Nanobody variants against a Mesorhizobium DUF982 protein

The starting design is a nanobody (VHH) that sets all three CDR loops against a DUF982 domain-containing protein from Mesorhizobium, covering an acidic helix and the strands beside it. The structures and binding effects described here are all computed, with nothing measured.

Target sequence: MSVRTFESPVFVRASEDLILEIACLEDAFDFLDEWPKHQRGIVYETAKRACHRAFDGLIPLKVARDAFAGFARSVKILEDVATTMPWITARRSGETGGVAA

Starting nanobody: EVQLVESGGGLVKPGGSLRLSCAASGFLIPQYLTAWFRQAPGKEREFVSKIGLLGQTDYADSVKGRFTISRDNAKNSLYLQMNSLRAEDTAVYYCARIFVSLPPDYGIWGQGTLVTVSS

The two are predicted to dock like this:
């Protein structure tokens, strides 16, 4: 069984040295589940709800992807890798997952 | 190709220590929820420990305080430090890449490494 892959990934900064590639709905769930509880505001809950609805087949994956990106922007972890780190897109390999910042 | 290869299993006396390693290829360990499971003869596979994308760790009650999960991003490896080993820790130990939203058998699994705790 394959995961529910986004048309384009969302890149988020997990730490000073780590950028995560959220490439599928399951990646988004893993990230949201680990996000600190005291930082879970309305935009977080909206993204979580959208991901659950997409998992249930009720809305398109793109809508969930965009809701997750909105959450990432609201907490200031969203990375525009193509603009700020173009060497990452030029170095694509067989590896999946994140890149060094 | 995505692969996980466990190593470090062996025979150890009760009270001893052992460190398991899991080398990953085809993906980066910090990008995914990764975990250790174990299966004793005649028993179902059981959860041992996991480490999440943001580094949070979790442990089965039976191993808390004795086992420590860790990862080394430079070596793209997952580790399980096992201290104060007991006979009931005897099992094949598996390294896995899983998702919280899917049953564990949808994950990527290594072939396992045998740990025997015996006097």
């Amino acid at each position: 069984m394959s995961v529910r892959t986004f048309e384009s990934p969302v890149f988020v900064r997990a730490s000073e040295d780590l950028i995560l590639e959220i490439a599928c709905l399951e990646d988004a769930f893993d990230f949201l589940d680990e996000w600190p509880k005291h930082q879970r505001g309305i935009v977080y809950e909206t993204a979580k709800r959208a991901c659950h609805r997409a998992f249930d087949g009720l809305i398109p994956l793109k809508v969930a992807r965009d809701a997750f990106a909105g959450f990432a922007r609201s907490v200031k972890i969203l990375e525009d890798v193509a603009t700020t780190m173009p060497w990452i897109t030029a170095r694509r390999s067989g590896e999946t997952g994140g890149v060094a910042a | 190709e995505v692969q996980l290869v466990e190593s470090g299993g062996g025979l150890v006396k009760p009270g001893g220590s052992l460190r398991l390693s899991c080398a990953a290829s085809g993906f980066l360990i910090p990008q995914y929820l990764t975990a250790w499971f174990r299966q004793a003869p005649g028993k179902e596979r059981e959860f041992v420990s996991k480490i999440g994308l943001l580094g949070q760790t979790d442990y089965a009650d039976s191993v808390k305080g004795r086992f420590t999960i860790s990862r080394d991003n430079a070596k793209n490896s997952l580790y399980l430090q096992m201290n104060s080993l007991r006979a009931e820790d005897t099992a094949v130990y598996y390294c896995a890449r899983i998702f919280v939203s899917l049953p564990p058998d949808y994950g990527i699994w290594g072939q396992g490494t045998l740990v025997t705790v015996s006097s």

Numbering is sequential along each chain and follows no antibody scheme. In CDR2, Leu53 and Leu54 lie on a hydrophobic patch formed by the target's Ala14, Leu20, Phe31 and Trp35, while the loop's backbone hydrogen-bonds to target Glu34. CDR3 covers the target helix at Glu26, Phe29 and Asp30 and reaches the target's N-terminal Met1 and Val3. From CDR1, Pro30 rests on target Leu18, and Gln31 hydrogen-bonds to the backbone of target Glu21 and Gly98.

Design 1. The mutation p.Leu28His replaces a CDR1 leucine that rests against target Gly98. Predicted affinity falls sharply relative to the start, and the nanobody can no longer be placed reliably. So modest a contact hardly explains this; the leucine may also help shape CDR1.

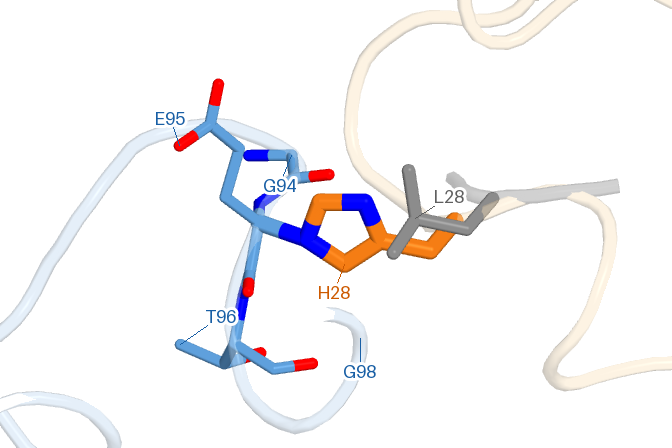
The p.Leu28His site near target Glu95, Thr96 and Gly98, with the old side chain gray, the new one orange and target residues blue. Each close-up shows one of several predicted models, with close polar atoms joined by dashes; the description keeps to bonds found in a majority of the models.

Design 2. In CDR2, p.Gln56Ile changes a glutamine that lies against target Glu34 and hydrogen-bonds to it through the backbone. Predicted affinity rises, and Ile56 is carried forward in the best design so far. The contacts are the same and do not explain the gain, though a beta-branched side chain might steady the loop.

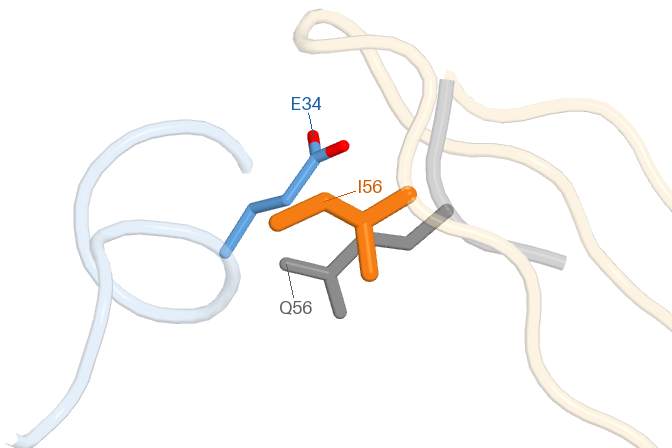
The p.Gln56Ile site beside target Glu34.

Design 3. With p.Leu54Ala, alanine replaces the leucine that meets target Ala14, Phe31, Glu34 and Trp35. There is a large fall in predicted affinity, with no dependable model of the complex. A methyl group probably covers too little of this hydrophobic patch.

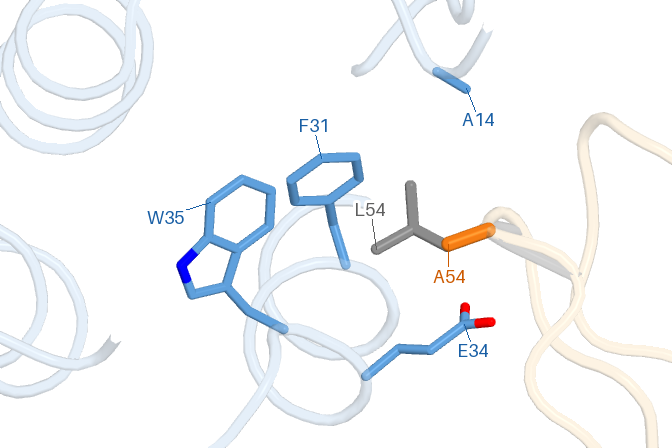
The p.Leu54Ala variant laid onto the earlier design's pose, with target Ala14, Phe31, Glu34 and Trp35.

Design 4. In CDR3, p.Ser101Arg replaces a serine touching target Phe29. Predicted affinity holds about level, and serine stays. The arginine keeps that contact and forms a salt bridge with target Asp33, but approaches the positive charge of target Lys48. Binder Leu33 also loses target Asp30, and binder Val100 loses target Phe29, so gains and losses may cancel.

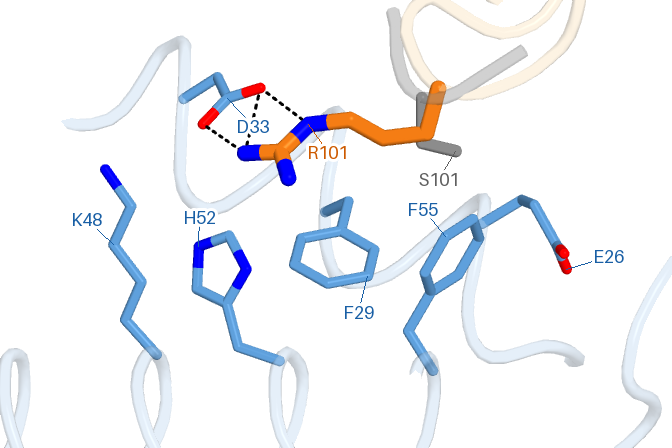
The p.Ser101Arg site with target Phe29, Asp33 and Lys48.

Design 5. The mutation p.Ile98Leu alters a CDR3 residue that only grazes target Asp30. Predicted affinity falls steeply, and the binding mode becomes uncertain. Direct contacts offer little explanation; isoleucine's branching may support the loop from within.

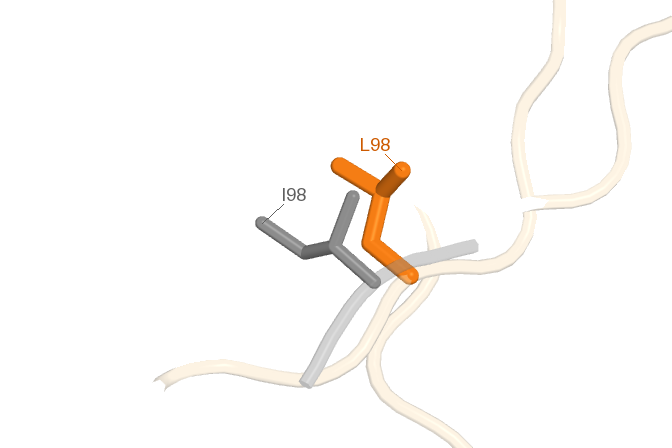
The p.Ile98Leu site, with no target residue near enough to be drawn.

Design 6. Further along CDR3, p.Leu102Lys replaces a leucine lying against target Glu26. Predicted affinity falls a long way, and no convincing docking emerges. Although lysine could in principle pair with the glutamate, leucine's nonpolar packing appears to matter more here.

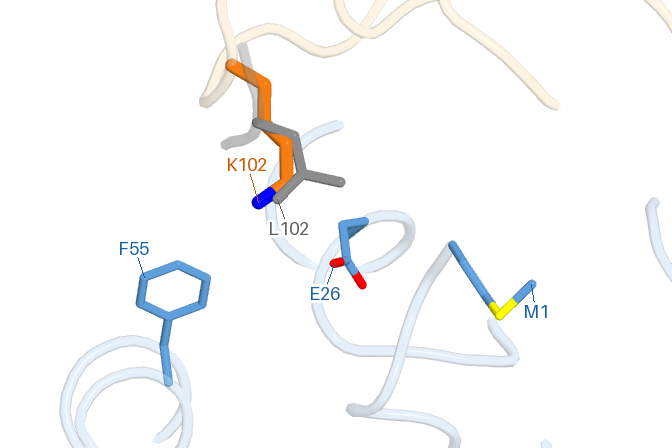
The p.Leu102Lys site with target Met1, Glu26 and Phe55.

Design 7. In the best design so far, binder Leu53 touches target Leu20 and Phe31, and its backbone bonds to target Glu34. With p.Leu53Trp, predicted affinity falls sharply, leaving the complex poorly defined. The rigid indole is probably too bulky for the space between strand and helix.

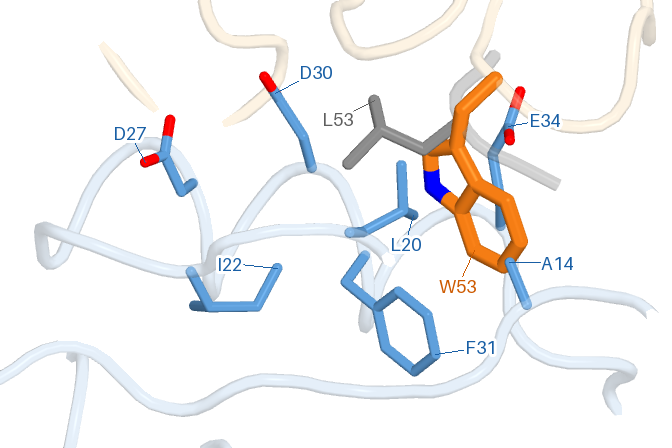
The p.Leu53Trp site among target Leu20, Ile22, Phe31 and Glu34.

Design 8. The mutation p.Leu53Tyr replaces the same leucine against target Leu20 and Phe31. Predicted affinity falls. Tyrosine keeps the old contacts, touches target Asp30 and hydrogen-bonds to target Asp27. In CDR3, Phe99 gains target Cys24 and Ser101 bonds to target Asp30, but binder Leu33 and Val100 stop packing against that aspartate, and Val100 also leaves target Phe29. Accommodating the ring seems to cost more than the new bonds return.

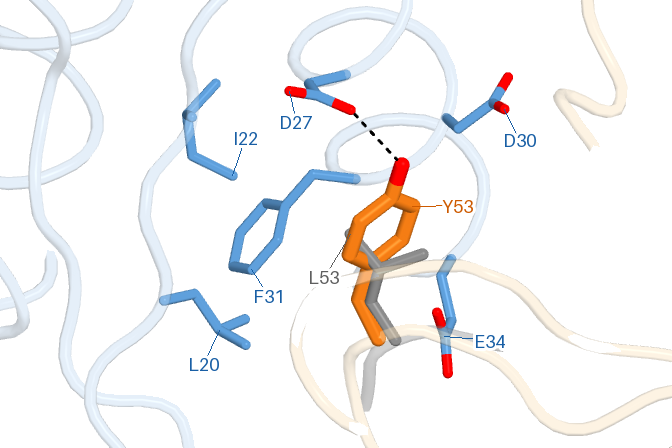
The p.Leu53Tyr site with target Leu20, Asp27, Asp30 and Phe31.

Design 9. In CDR2, p.Gly55Leu adds a side chain to a glycine whose backbone bonds to target Glu34. The fall in predicted affinity is large, and no trustworthy placement remains. The turn may need a backbone conformation that glycine adopts easily, or may lack room for leucine.

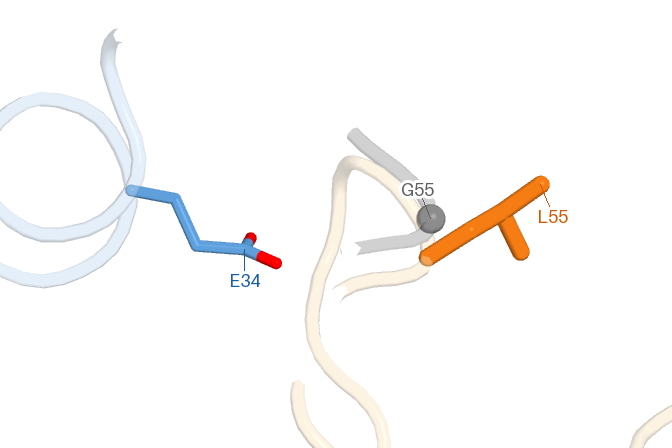
The p.Gly55Leu site beside target Glu34.

Design 10. With p.Leu54Phe, a ring replaces the leucine against target Ala14, Phe31, Glu34 and Trp35. Predicted affinity falls heavily, and the nanobody's position is unresolved. Taken with the alanine result, this suggests that the patch selects for size and shape as well as hydrophobicity.

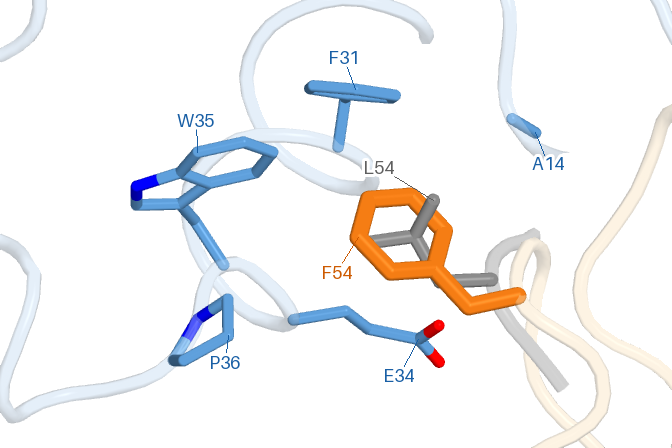
The p.Leu54Phe site with target Ala14, Phe31, Trp35 and Pro36.

Design 11. The mutation p.Phe99His changes the CDR3 ring that rests on target Val3 and Glu26. Predicted affinity falls sharply. Histidine leaves those partners and hydrogen-bonds to target Asp30, while binder Ser101 bonds to target Asp33. Binder Val100 loses target Phe29 and its backbone bond to target Asp30, which binder Leu33 also stops touching. The smaller, polar ring probably draws CDR3 into a poorer arrangement.

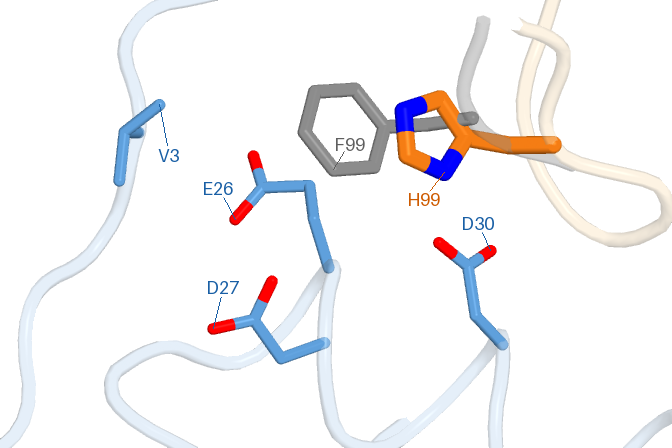
The p.Phe99His site with target Val3, Glu26, Asp27 and Asp30.

Design 12. In p.Leu54Ile, the leucine contacting target Ala14, Phe31, Glu34 and Trp35 becomes its isomer. Predicted affinity is essentially unchanged, and leucine is retained. Isoleucine loses target Ala14 but keeps the rest, including the backbone bond, so an aliphatic group of this volume appears sufficient.

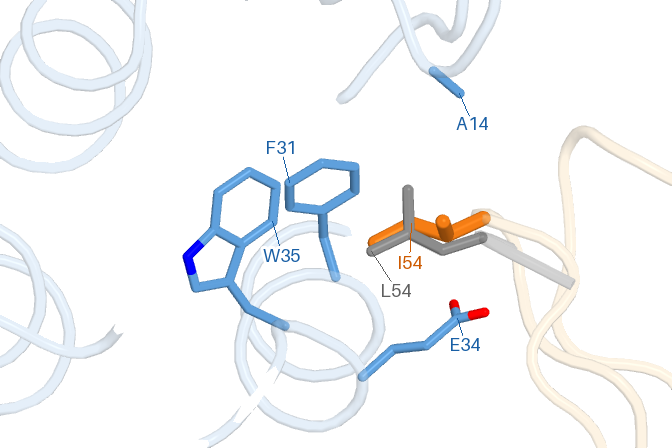
The p.Leu54Ile site with target Ala14, Phe31, Glu34 and Trp35.

Design 13. The mutation p.Val100Arg replaces a valine that now sits against target Phe29, Asp30 and Asp33, with a backbone bond to Asp30. Predicted affinity falls. Arginine keeps the bond and forms a salt bridge with target Asp33, but no longer packs against the other partners. A probably exposed ion pair seems a poor exchange for valine's close fit.

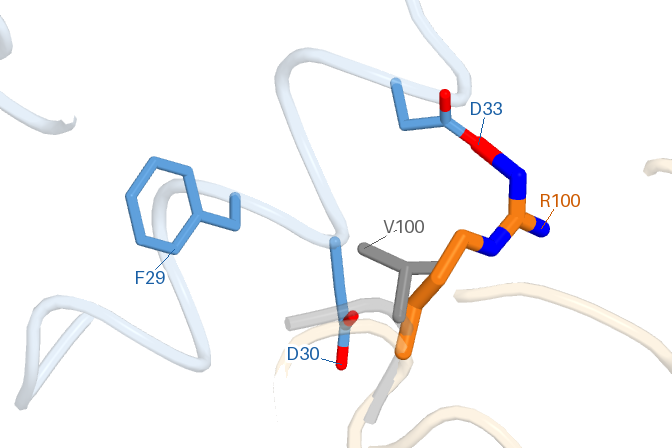
The p.Val100Arg site with target Phe29, Asp30 and Asp33.

Design 14. With p.Phe99Tyr, a hydroxyl is added to the ring lying on target Val3 and Glu26. Predicted affinity rises, and Tyr99 joins Ile56 in the best design so far. The partners are unchanged and no new hydrogen bond appears, leaving the gain unexplained. Perhaps the hydroxyl suits the polar surroundings while the six-membered ring preserves the packing.

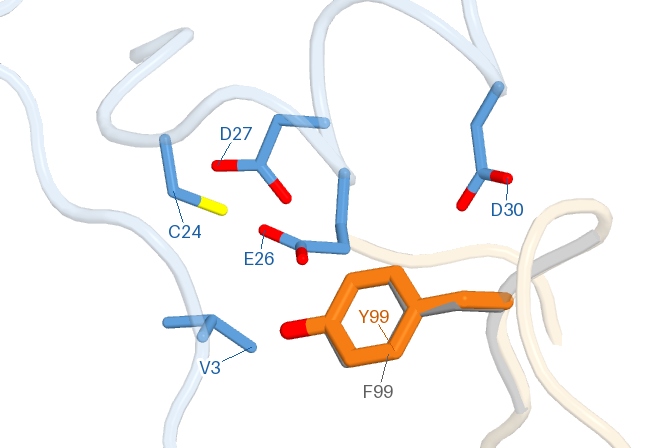
The p.Phe99Tyr site with target Val3, Cys24, Glu26 and Asp27.

Design 15. The mutation p.Tyr99Gly removes that side chain from target Val3 and Glu26. Predicted affinity falls far below that of the best design so far, with no credible bound arrangement. Lost ring packing and a more flexible CDR3 may both contribute.

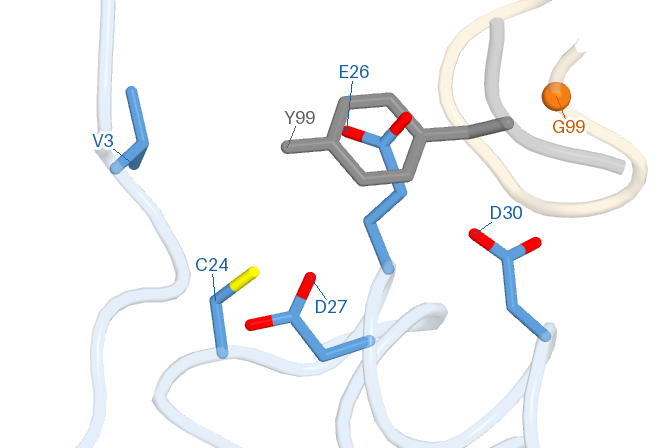
The p.Tyr99Gly site with target Val3, Cys24, Glu26 and Asp30.

Design 16. Back in CDR2, p.Leu53Phe replaces the leucine touching target Leu20 and Phe31. The result is a fall in predicted affinity. The ring keeps those contacts and adds target Asp30, binder Ser101 bonds to that aspartate, and binder Tyr32 reaches target Arg92. However, binder Val100 stops packing against target Asp30 and Asp33. As with tyrosine, a ring here seems to unsettle CDR3.

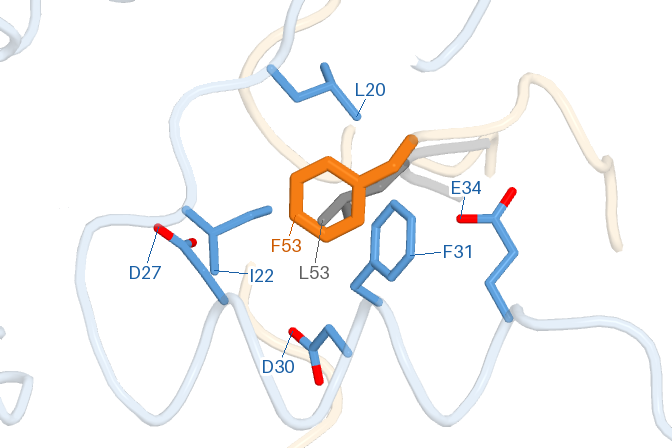
The p.Leu53Phe site with target Leu20, Asp30, Phe31 and Glu34.

Design 17. With p.Leu53Lys, a charged chain replaces that leucine against target Leu20 and Phe31. Predicted affinity rises, and Lys53 is carried forward. Lysine gives up target Phe31, runs along target Leu20, Ile22, Asp27 and Asp30, and forms a salt bridge with Asp27; the backbone bond to target Glu34 remains. Its slender, flexible chain probably supplies nonpolar packing and a complementary charge without disturbing CDR3.

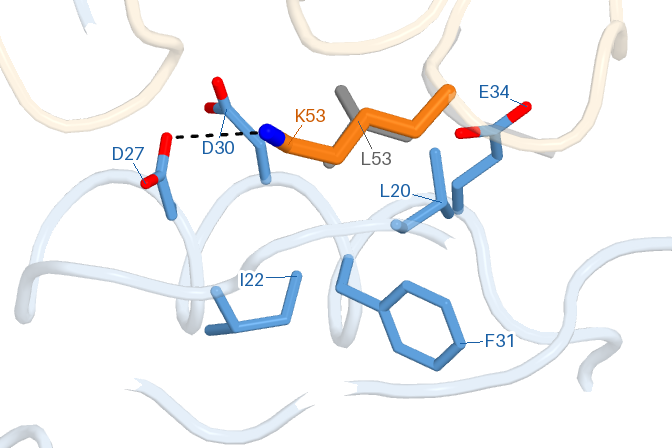
The p.Leu53Lys site with target Leu20, Ile22, Asp27 and Asp30.

Design 18. In CDR1, p.Tyr32His changes a tyrosine that only brushes target Asp27, Glu95, Thr96 and Gly97. Predicted affinity stays about the same, so tyrosine remains. Histidine keeps just a glancing contact with target Asp27, suggesting that the light contacts with the target's C-terminal tail contribute little.

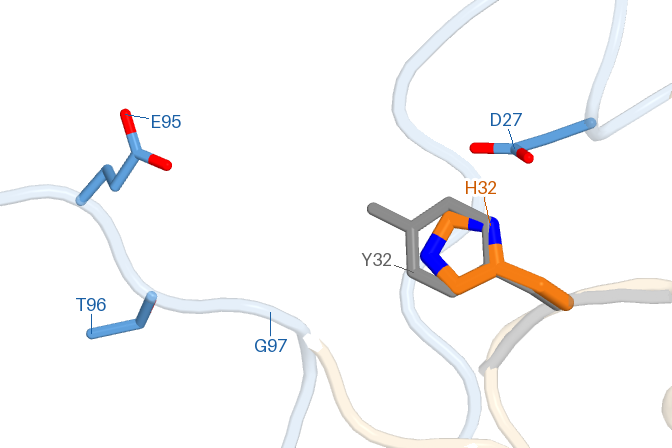
The p.Tyr32His site with target Asp27, Glu95, Thr96 and Gly97.

Design 19. The mutation p.Tyr106His replaces a CDR3 tyrosine resting on target Met1. Predicted affinity hardly moves, and the mutation is not kept. Histidine makes the same contact, so either ring seems adequate here.

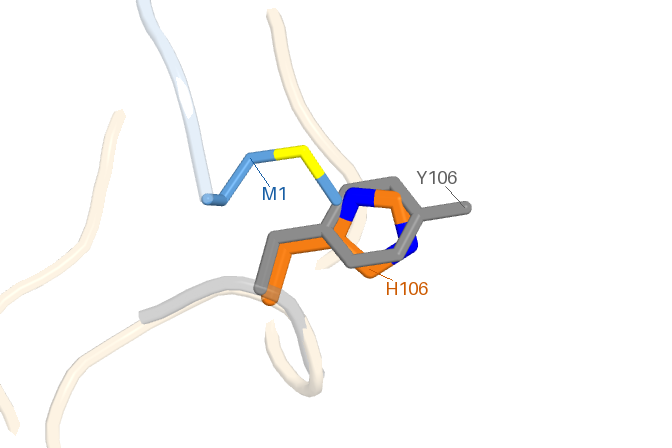
The p.Tyr106His site beside target Met1.

The best design overall is design 17, which combines p.Gln56Ile, p.Phe99Tyr and p.Leu53Lys. Its predicted affinity is far above that of the start, and its confidently modelled interface also includes a salt bridge from binder Lys50 to target Asp33.

Final nanobody: EVQLVESGGGLVKPGGSLRLSCAASGFLIPQYLTAWFRQAPGKEREFVSKIGKLGITDYADSVKGRFTISRDNAKNSLYLQMNSLRAEDTAVYYCARIYVSLPPDYGIWGQGTLVTVSS

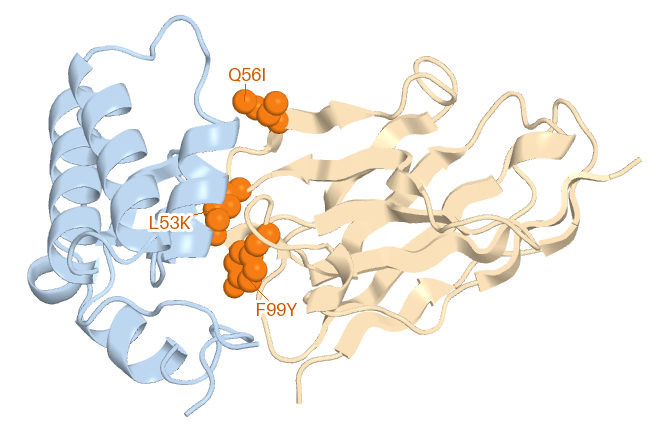
The final complex, target pale blue and nanobody pale orange, with the side chains that differ from the start as orange spheres.

Against this target, the predictions favor an interface carried by CDR2 and CDR3. In CDR2 they favor a flexible, positive lysine at 53 reaching target Asp27, and leucine or isoleucine at 54 against target Phe31 and Trp35. Glycine at 55 and isoleucine at 56 complete the stretch of backbone that holds target Glu34. In CDR3 they favor a six-membered aromatic ring at 99, preferably tyrosine, over target Val3 and Glu26, with compact valine at 100 and nonpolar leucine at 102 along the helix. Binder Leu28 and Ile98 are best kept despite their sparse contacts, whereas binder positions 32, 101 and 106 each tolerate the substitution tried.

The predictions disfavor aromatic rings at binder position 53, a much smaller or larger group at 54, leucine at 55, and histidine or glycine at 99. They also argue against adding positive charge simply because the helix is acidic: it raises predicted affinity at 53, makes little difference at 101, and lowers it at 100 and 102. New polar contacts appear to pay only when the surrounding packing survives, especially that of binder Val100.